The target was a DUF4843 domain-containing protein from Psychroflexus.

Target sequence: MKHISRLIVLLLLTSPFISCDDYEDFEEDRDTVVGFSRVLGSSNVNLDPGDSRDKTAVVFVSDVSNSERSFGIEIDTEENEITTDNFTFDSQVIIPANERTAEITITVTNNSLPIESQRIAIKIVNSPNYVTGGNAGLNSRTR

Starting minibinder sequence: SDEEEELILKFVDKYPIIEIFLNAGGDAKSLREILSSIPGVDSIEDLENLTDAQVEQLYDKAARWIREKQQQ

Here is the predicted structure of the unmutated complex.
Amino acid sequence: MKHISRLIVLLLLTSPFISCDDYEDFEEDRDTVVGFSRVLGSSNVNLDPGDSRDKTAVVFVSDVSNSERSFGIEIDTEENEITTDNFTFDSQVIIPANERTAEITITVTNNSLPIESQRIAIKIVNSPNYVTGGNAGLNSRTR
Amino acid sequence: SDEEEELILKFVDKYPIIEIFLNAGGDAKSLREILSSIPGVDSIEDLENLTDAQVEQLYDKAARWIREKQQQ
């Protein structure tokens, strides 16, 4: 009778359990925070009428993913004081796979900038999939 | 202390997670607690020369702290 044959089947069944160790590299319980770091260079953008300047803002994400990730960017209506004819920004950012940061551009153009310095503010779009933190802000006026 | 908080602010450009942590209600005490839980890290000054593995732990622990704070 064939007890050896049943042992061979049991040994074959145990091999898939070693391959299932790849499951340990897949973490589902992560805390994800996404937000802006400080704008690169000076946060003051003071322009003569008709002039423009590009500023770089850095988006940071607290964890790493094997796939690229995209986050929406919108005006922070609670903190933004400058009218939208005076600035544009990338409406999304893509964080490359295996990275934590990416850059976006804010372009300030003096179409109607105020005489007194006022705030430009943008933020990451809220989502139940992550916690947002920090806005990107500039102070801007006409010269 | 004022000196300690000024020191922490020097590192927010290097480690953006620290600025988010401070805006969520973190302070020097809570940052020291996070840092002391990372093997080989003893003080805020050690932020200047973290290894890649220590940086990864800083990001993970700070993010967990921020999320837990937001759930209170």

All structures and outcomes here came from computational prediction, not measurement, and real binding may differ.

The first candidate carried Ala63Ile, in helix 5 of the binder, where the alanine rested against target Asp31. Binding after this mutation was predicted to be weaker. The complex could not be modelled with confidence, so the isoleucine had no reliable contacts to examine. Its larger, branched side chain may not have fitted so close to the target.

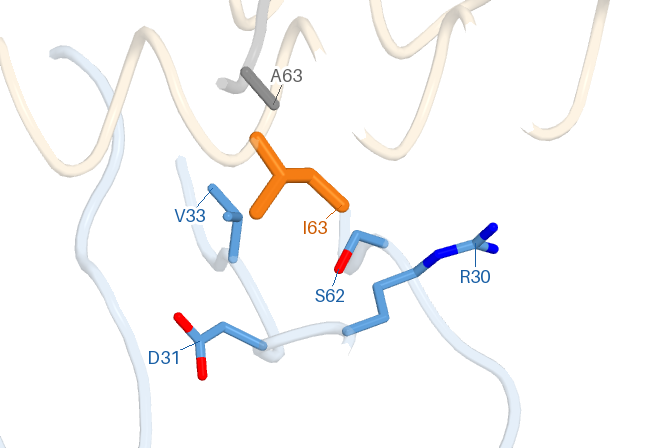
Ala63Ile near target Arg30, Asp31, Val33 and Ser62, with the old side chain in gray, the new one in orange and target residues in blue. Here and below, any dashes link polar atoms that lie close in one sampled model; only those that persist from model to model count as bonds in the text.

Asp13Tyr changed a helix 1 residue that only grazed target Arg38. With this mutation, the binder was expected to bind about as well as before. The tyrosine lay against Arg38, but that contact apparently added little, and the starting sequence remained the working design.

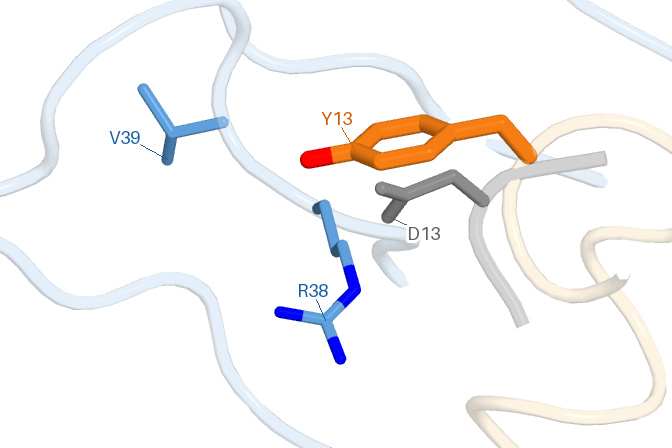
Asp13Tyr beside target Arg38 and Val39.

Glu19Met replaced a helix 2 glutamate that formed a salt bridge with target Arg38. The modelled interaction was greatly reinforced, and this candidate became the working design. Met19 packed against target Ser37. Across the interface, binder Asp60 gained contact with target Arg30 and a hydrogen bond to the backbone of target Asp31, despite nearing that residue's negative charge, while binder Gln70 left target Val131. Exposed salt bridges are often worth little, and giving this one up may have let the binder settle more favorably.

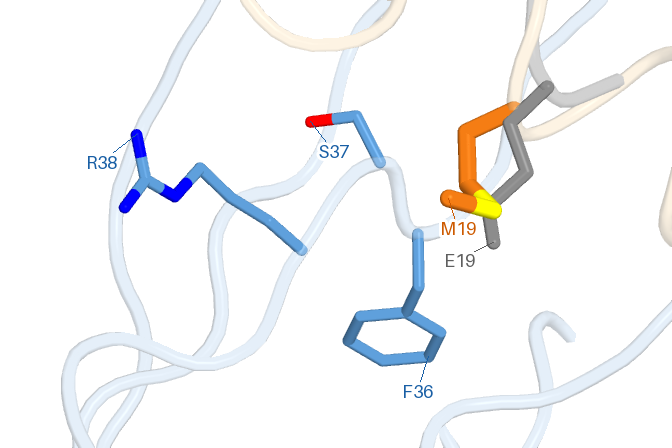
Glu19Met with target Phe36, Ser37 and Arg38.

Glu56Asp shortened a helix 5 side chain that made salt bridges to target Arg30 and Arg100, in a residue that also had a backbone hydrogen bond to Arg30. Against the target, this variant was predicted to perform worse than the working design. Asp56 kept both links to Arg30 but lost Arg100, and packing was lost between binder Ala63 and target Thr32 and between binder Arg64 and target Asp31. In this pose, the shorter acid probably could not span both arginines.

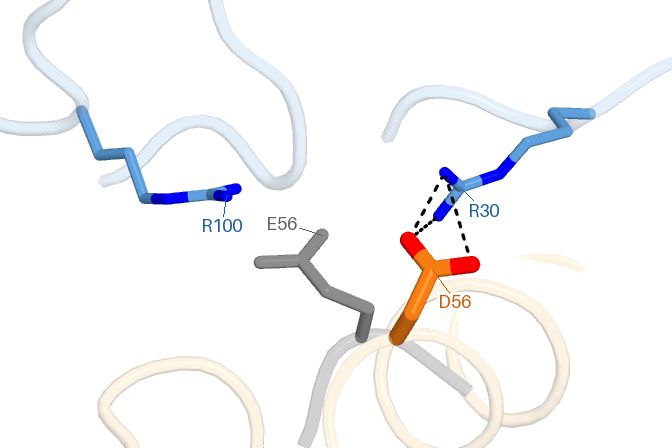
Glu56Asp with target Arg30 and Arg100.

Ile66Gly removed a helix 5 side chain that leaned on target Val131. Predicted binding afterward was much weaker. The glycine hardly reached Val131, binder Asp60 lost its backbone hydrogen bond to the target, and binder Tyr59 left target Ser62. New contacts from binder Ile17 and Ile20 to target Val33, and from Ile20 to target Val34, did not compensate. The likely costs were lost hydrophobic packing and a helix loosened by glycine.

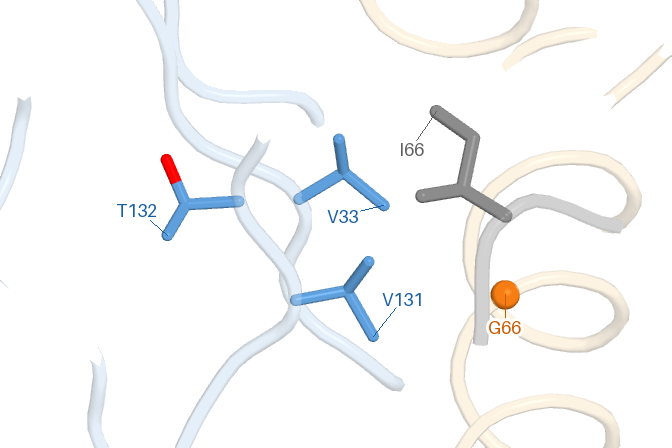
Ile66Gly near target Val33, Val131 and Thr132.

Ala63Val altered the binder alanine that, in the working design, sat against target Asp31, Thr32 and Val33. The binder ended up binding far worse in the prediction. Val63 retained Asp31 and Val33 but lost Thr32, while binder Asp60 lost its hydrogen bond to Asp31 and binder Arg64 no longer packed there. Together with the isoleucine result, this suggested that a branched side chain here kept helix 5 from lying snugly on the target loop.

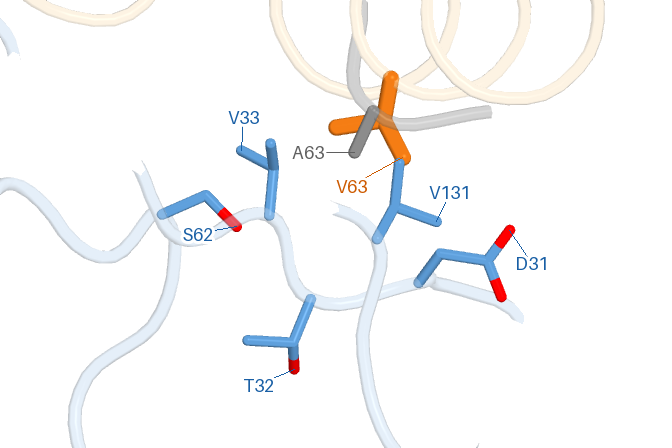
Ala63Val among target Asp31, Thr32, Val33, Ser62 and Val131.

Arg67Tyr replaced a helix 5 arginine that packed on target Asp31 and Val131 and formed a salt bridge with Asp31. The mutation severely undermined the computed interaction. The binder shifted its pose, and Tyr67 touched only Val131. Binder Ile20 and Gln70 picked up contacts, but Tyr59, Asp60 and Ala63 each gave some up. A neutral ring could not replace the charge pairing, which had probably helped hold the helix in place.

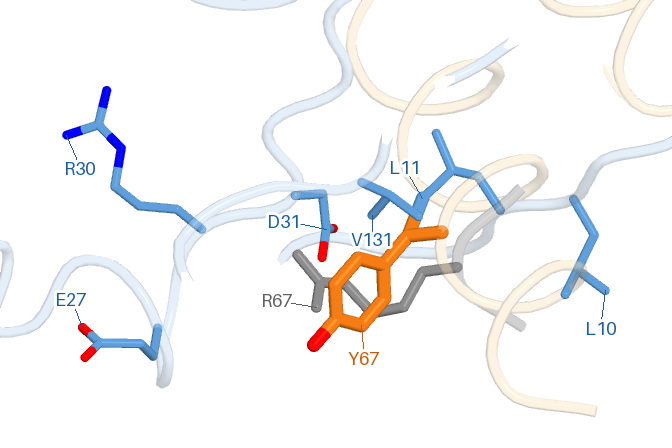
Arg67Tyr, with the old binder laid onto the new pose, near target residues including Glu27, Arg30, Asp31 and Val131.

Ile17Met changed a helix 2 residue in contact with target Phe60. This variant was predicted to perform on par with the working design and was not kept. The flexible methionine reached target Val33 and Ser62 as well as Phe60, but binder Tyr59 lost Ser62 and binder Asp60 lost its Arg30 contact and backbone hydrogen bond. The gains and losses may have cancelled.

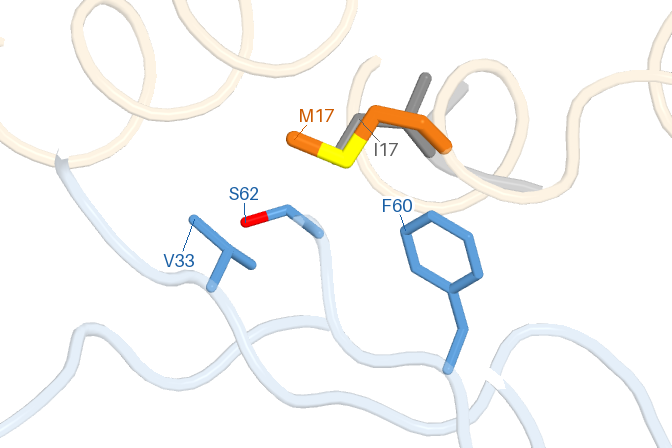
Ile17Met with target Val33, Phe60 and Ser62.

Asp60Glu lengthened the helix 5 aspartate that packed on target Arg30 and hydrogen-bonded to the backbone of target Asp31, close to its like charge. Binding after the mutation was expected to be weaker. Glu60 made no lasting contact with the target, and the salt bridge from binder Glu56 to Arg30 disappeared, along with some packing by binder Tyr59 and Ala63. Although binder Ile20 and Gln70 gained contacts, the longer acid seemed a poorer geometric match for the loop.

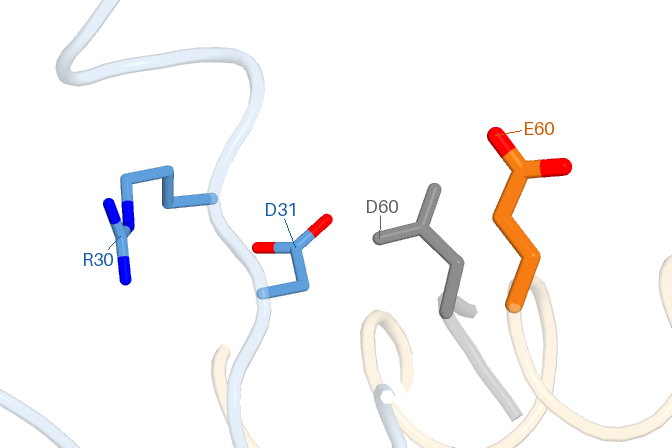
Asp60Glu beside target Arg30 and Asp31.

Leu31Ala trimmed a residue in binder helix 3 that had no persistent contact with the target. The binder was predicted to bind better, and the mutation joined Glu19Met in the working design. Ala31 also stayed off the target, but binder Ile17 now touched target Val33 and binder Ile20 touched target Gly133. The effect was presumably indirect, perhaps a small adjustment in how the binder's helices packed together.

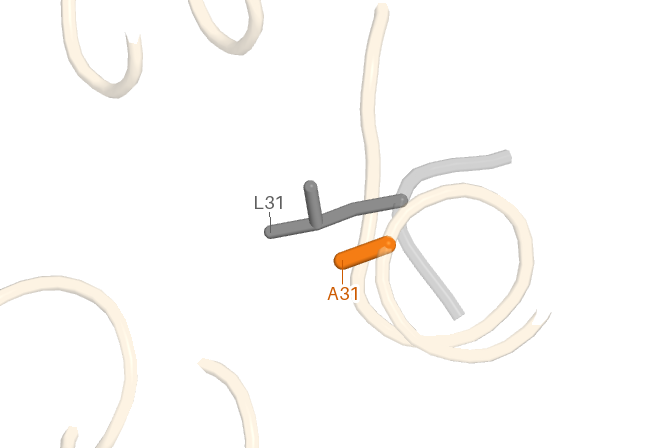
Leu31Ala in the binder, with no target residue near enough to be drawn.

Gln70Met replaced a helix 5 glutamine that, in this working design, hydrogen-bonded to the backbone of target Thr132. Due to the mutation, the modelled interaction was undermined. Met70 packed on target Val131 and binder Ile66 gained target Val33, but binder Ile17, Ile20 and Tyr59 lost contact with target Val33, Phe36 and Ser62, respectively. Methionine lacks the amide that made the hydrogen bond, and its nonpolar contact was apparently a poor trade.

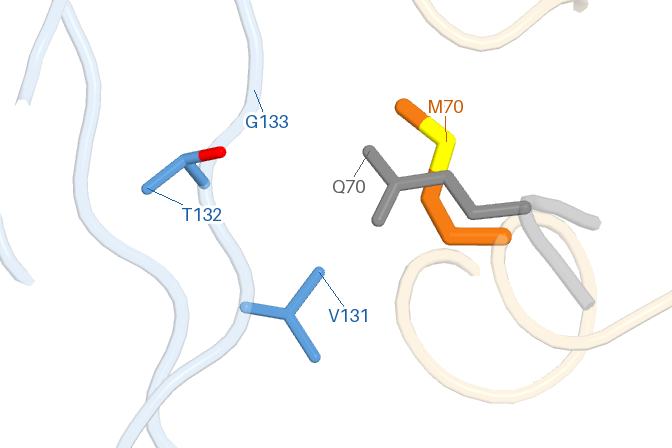
Gln70Met near target Val131, Thr132 and Gly133.

Pro16Glu changed the helix 2 proline that lay against target Phe60. The variant was computed to perform worse than the working design. Glu16 kept Phe60, packed against and hydrogen-bonded to target Ser37, and formed a salt bridge with target Arg38, while binder Ile20 lost target Gly133. These mostly added contacts did not explain the decline. Proline's rigidity may have helped shape this end of the helix, or partly burying a charge may have been costly.

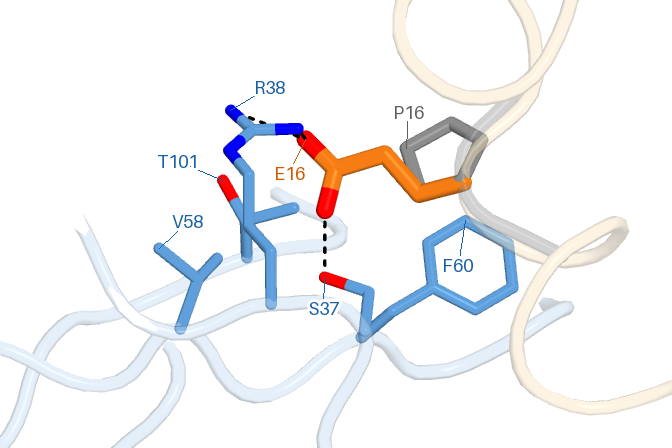
Pro16Glu with target Ser37, Arg38, Val58, Phe60 and Thr101.

Arg67Tyr was then tried on the design carrying Leu31Ala, where the arginine still packed on target Asp31 and Val131 and paired with the charge of Asp31. Binding was again predicted to be far weaker. This time Tyr67 touched both residues, but the salt bridge was gone, and contacts made by binder Ile66 and Gln70 came with losses at Ile17, Ile20 and Tyr59. Touching the same residues did not seem to be enough without the positive charge.

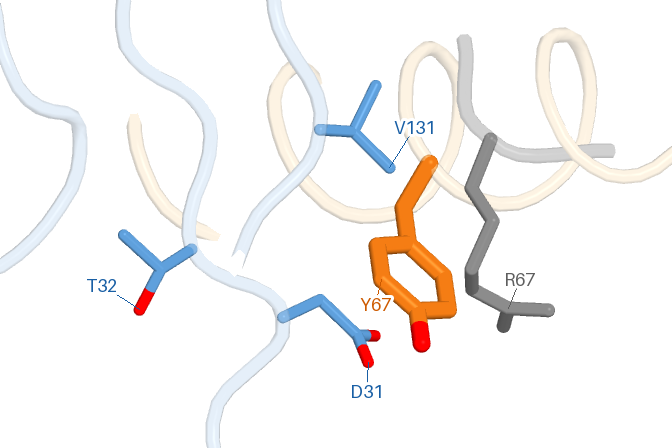
Arg67Tyr beside target Asp31, Thr32 and Val131.

Ile20Leu altered the helix 2 residue that covered target Gly35, Phe36, Ser37, Phe60 and Gly133. The binder ended up with about the same predicted binding, and isoleucine was retained. Leu20 reached target Val33 and Val34 but let go of Phe36 and Phe60, with some further reshuffling elsewhere. A hydrophobic side chain of equal size appeared to move the contact along the patch without improving it.

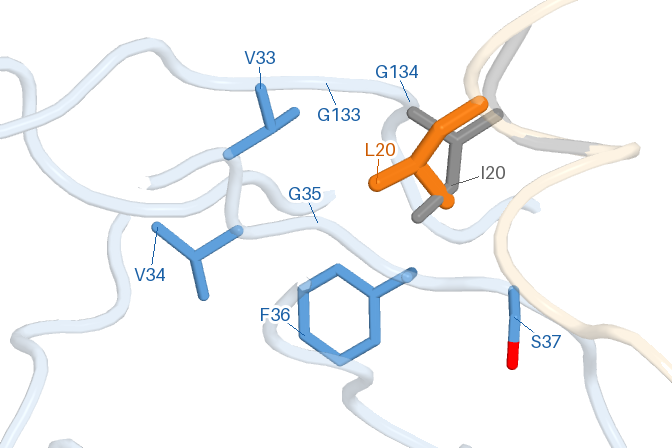
Ile20Leu over target Val33, Val34, Gly35, Phe36, Ser37, Gly133 and Gly134.

Arg67Gln put a neutral polar side chain in place of the binder arginine that touched target Val131 and formed the salt bridge with target Asp31. The predicted interaction was heavily undermined. Gln67 still packed on both residues, and binder Ile17, Ile20 and Tyr59 lost the same contacts as in the preceding tyrosine candidate. With such different replacements faring similarly, the missing charge pair was the most likely shared cause.

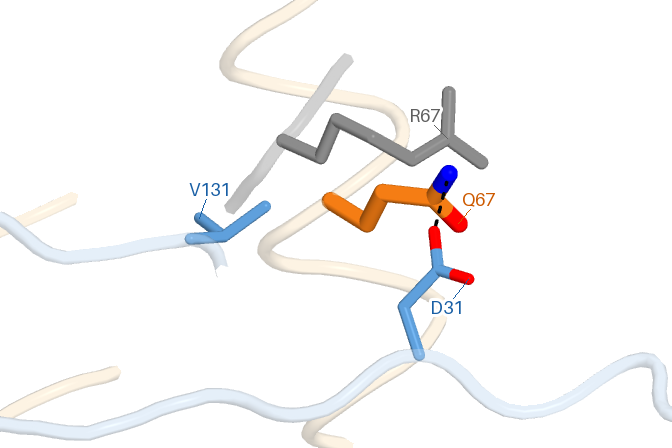
Arg67Gln with target Asp31 and Val131.

Ile20Phe placed an aromatic ring at the binder position facing target Gly35, Phe36, Ser37, Phe60 and Gly133. This variant was predicted to outperform the working design and took its place. Phe20 kept all those contacts and added target Val33, Val34 and Gly134. Binder Asn23 gained a hydrogen bond to the Gly133 backbone, and binder Ile66 met Val33 as binder Ile17 left it. Salt bridges from binder Asp13 to target Arg38 and from binder Glu56 to target Arg100 were lost. Glycines leave backbone exposed, and a broad, flat ring probably covered this surface more fully than isoleucine or leucine could.

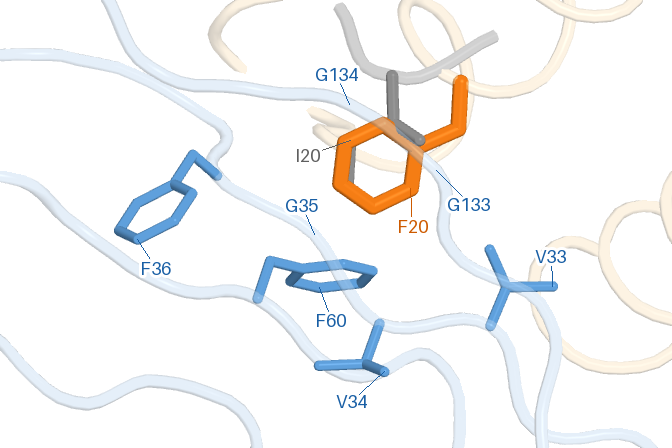
Ile20Phe over target Val33, Val34, Gly35, Phe36, Phe60, Gly133 and Gly134.

Tyr59Arg replaced a helix 5 tyrosine that packed on target Phe60 and Arg100. Computed binding after the mutation was about the same, and it was not adopted. Arg59 maintained both contacts despite bringing a like charge close to Arg100, and binder Met19 regained its contact with target Ser37. The long arginine side chain may have supplied enough packing to stand in for the ring.

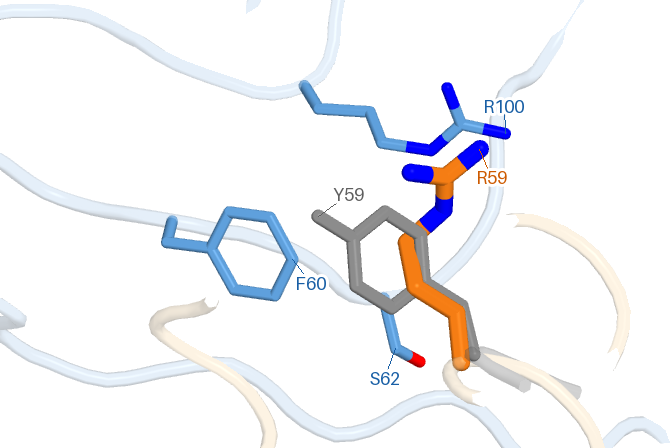
Tyr59Arg near target Phe60, Ser62 and Arg100.

Glu56Thr changed the binder glutamate that by now only brushed target Arg100. The binder was expected to bind about as well as before, so the working design stood. Thr56 likewise made only marginal contact with Arg100. Aspartate had been costly when this position held salt bridges, but in the Phe20 design there was apparently little left to lose.

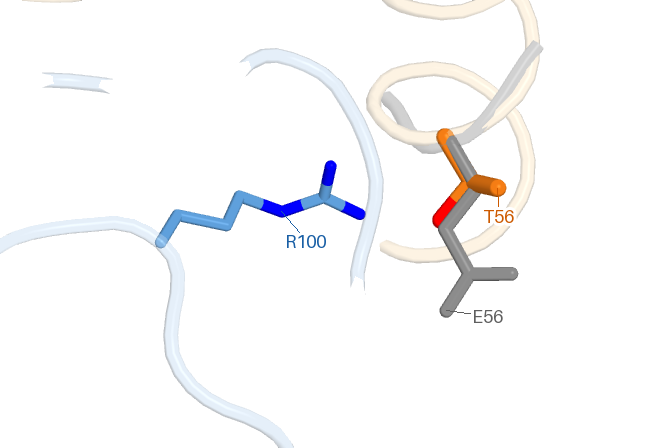
Glu56Thr beside target Arg100.

The best design overall combined Glu19Met, Leu31Ala and Ile20Phe. It had a confidently modelled interface and was predicted to bind far better than the starting design.

Final sequence: SDEEEELILKFVDKYPIIMFFLNAGGDAKSAREILSSIPGVDSIEDLENLTDAQVEQLYDKAARWIREKQQQ

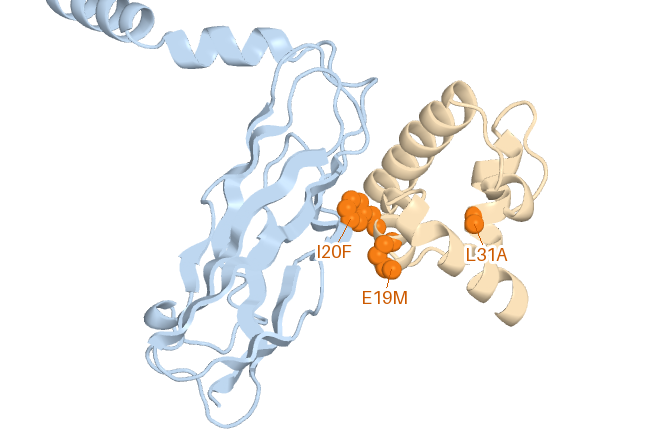
The whole final complex, with the target in pale blue, the binder in pale orange and the side chains that differ from the start as orange spheres.

For this target, the predictions favored an interface carried by binder helices 2 and 5. On helix 2, position 20 did best with a broad aromatic side chain over target Val33 to Ser37, Phe60, Gly133 and Gly134. Beside it were proline at 16 and a hydrophobic residue at 17, both against target Phe60, and Asn23 bonded to the Gly133 backbone. Methionine was preferred to glutamate at 19, and alanine to leucine at 31, although neither made a steady target contact in the final model.

On helix 5, the predictions favored arginine at 67 to pair with target Asp31, which binder Arg64 also engaged. They also favored a small alanine at 63, a substantial hydrophobic side chain at 66 near target Val33 and Val131, aspartate over glutamate at 60, and glutamine over methionine at 70. Position 59 accepted tyrosine or arginine against target Phe60 and Arg100, and position 56 seemed to matter only while it made salt bridges. The changes to avoid, by these predictions, were above all neutralizing position 67, putting a branched side chain at 63 and introducing glycine at 66. Reaching for target Arg38 from binder position 13 or 16 brought no predicted benefit.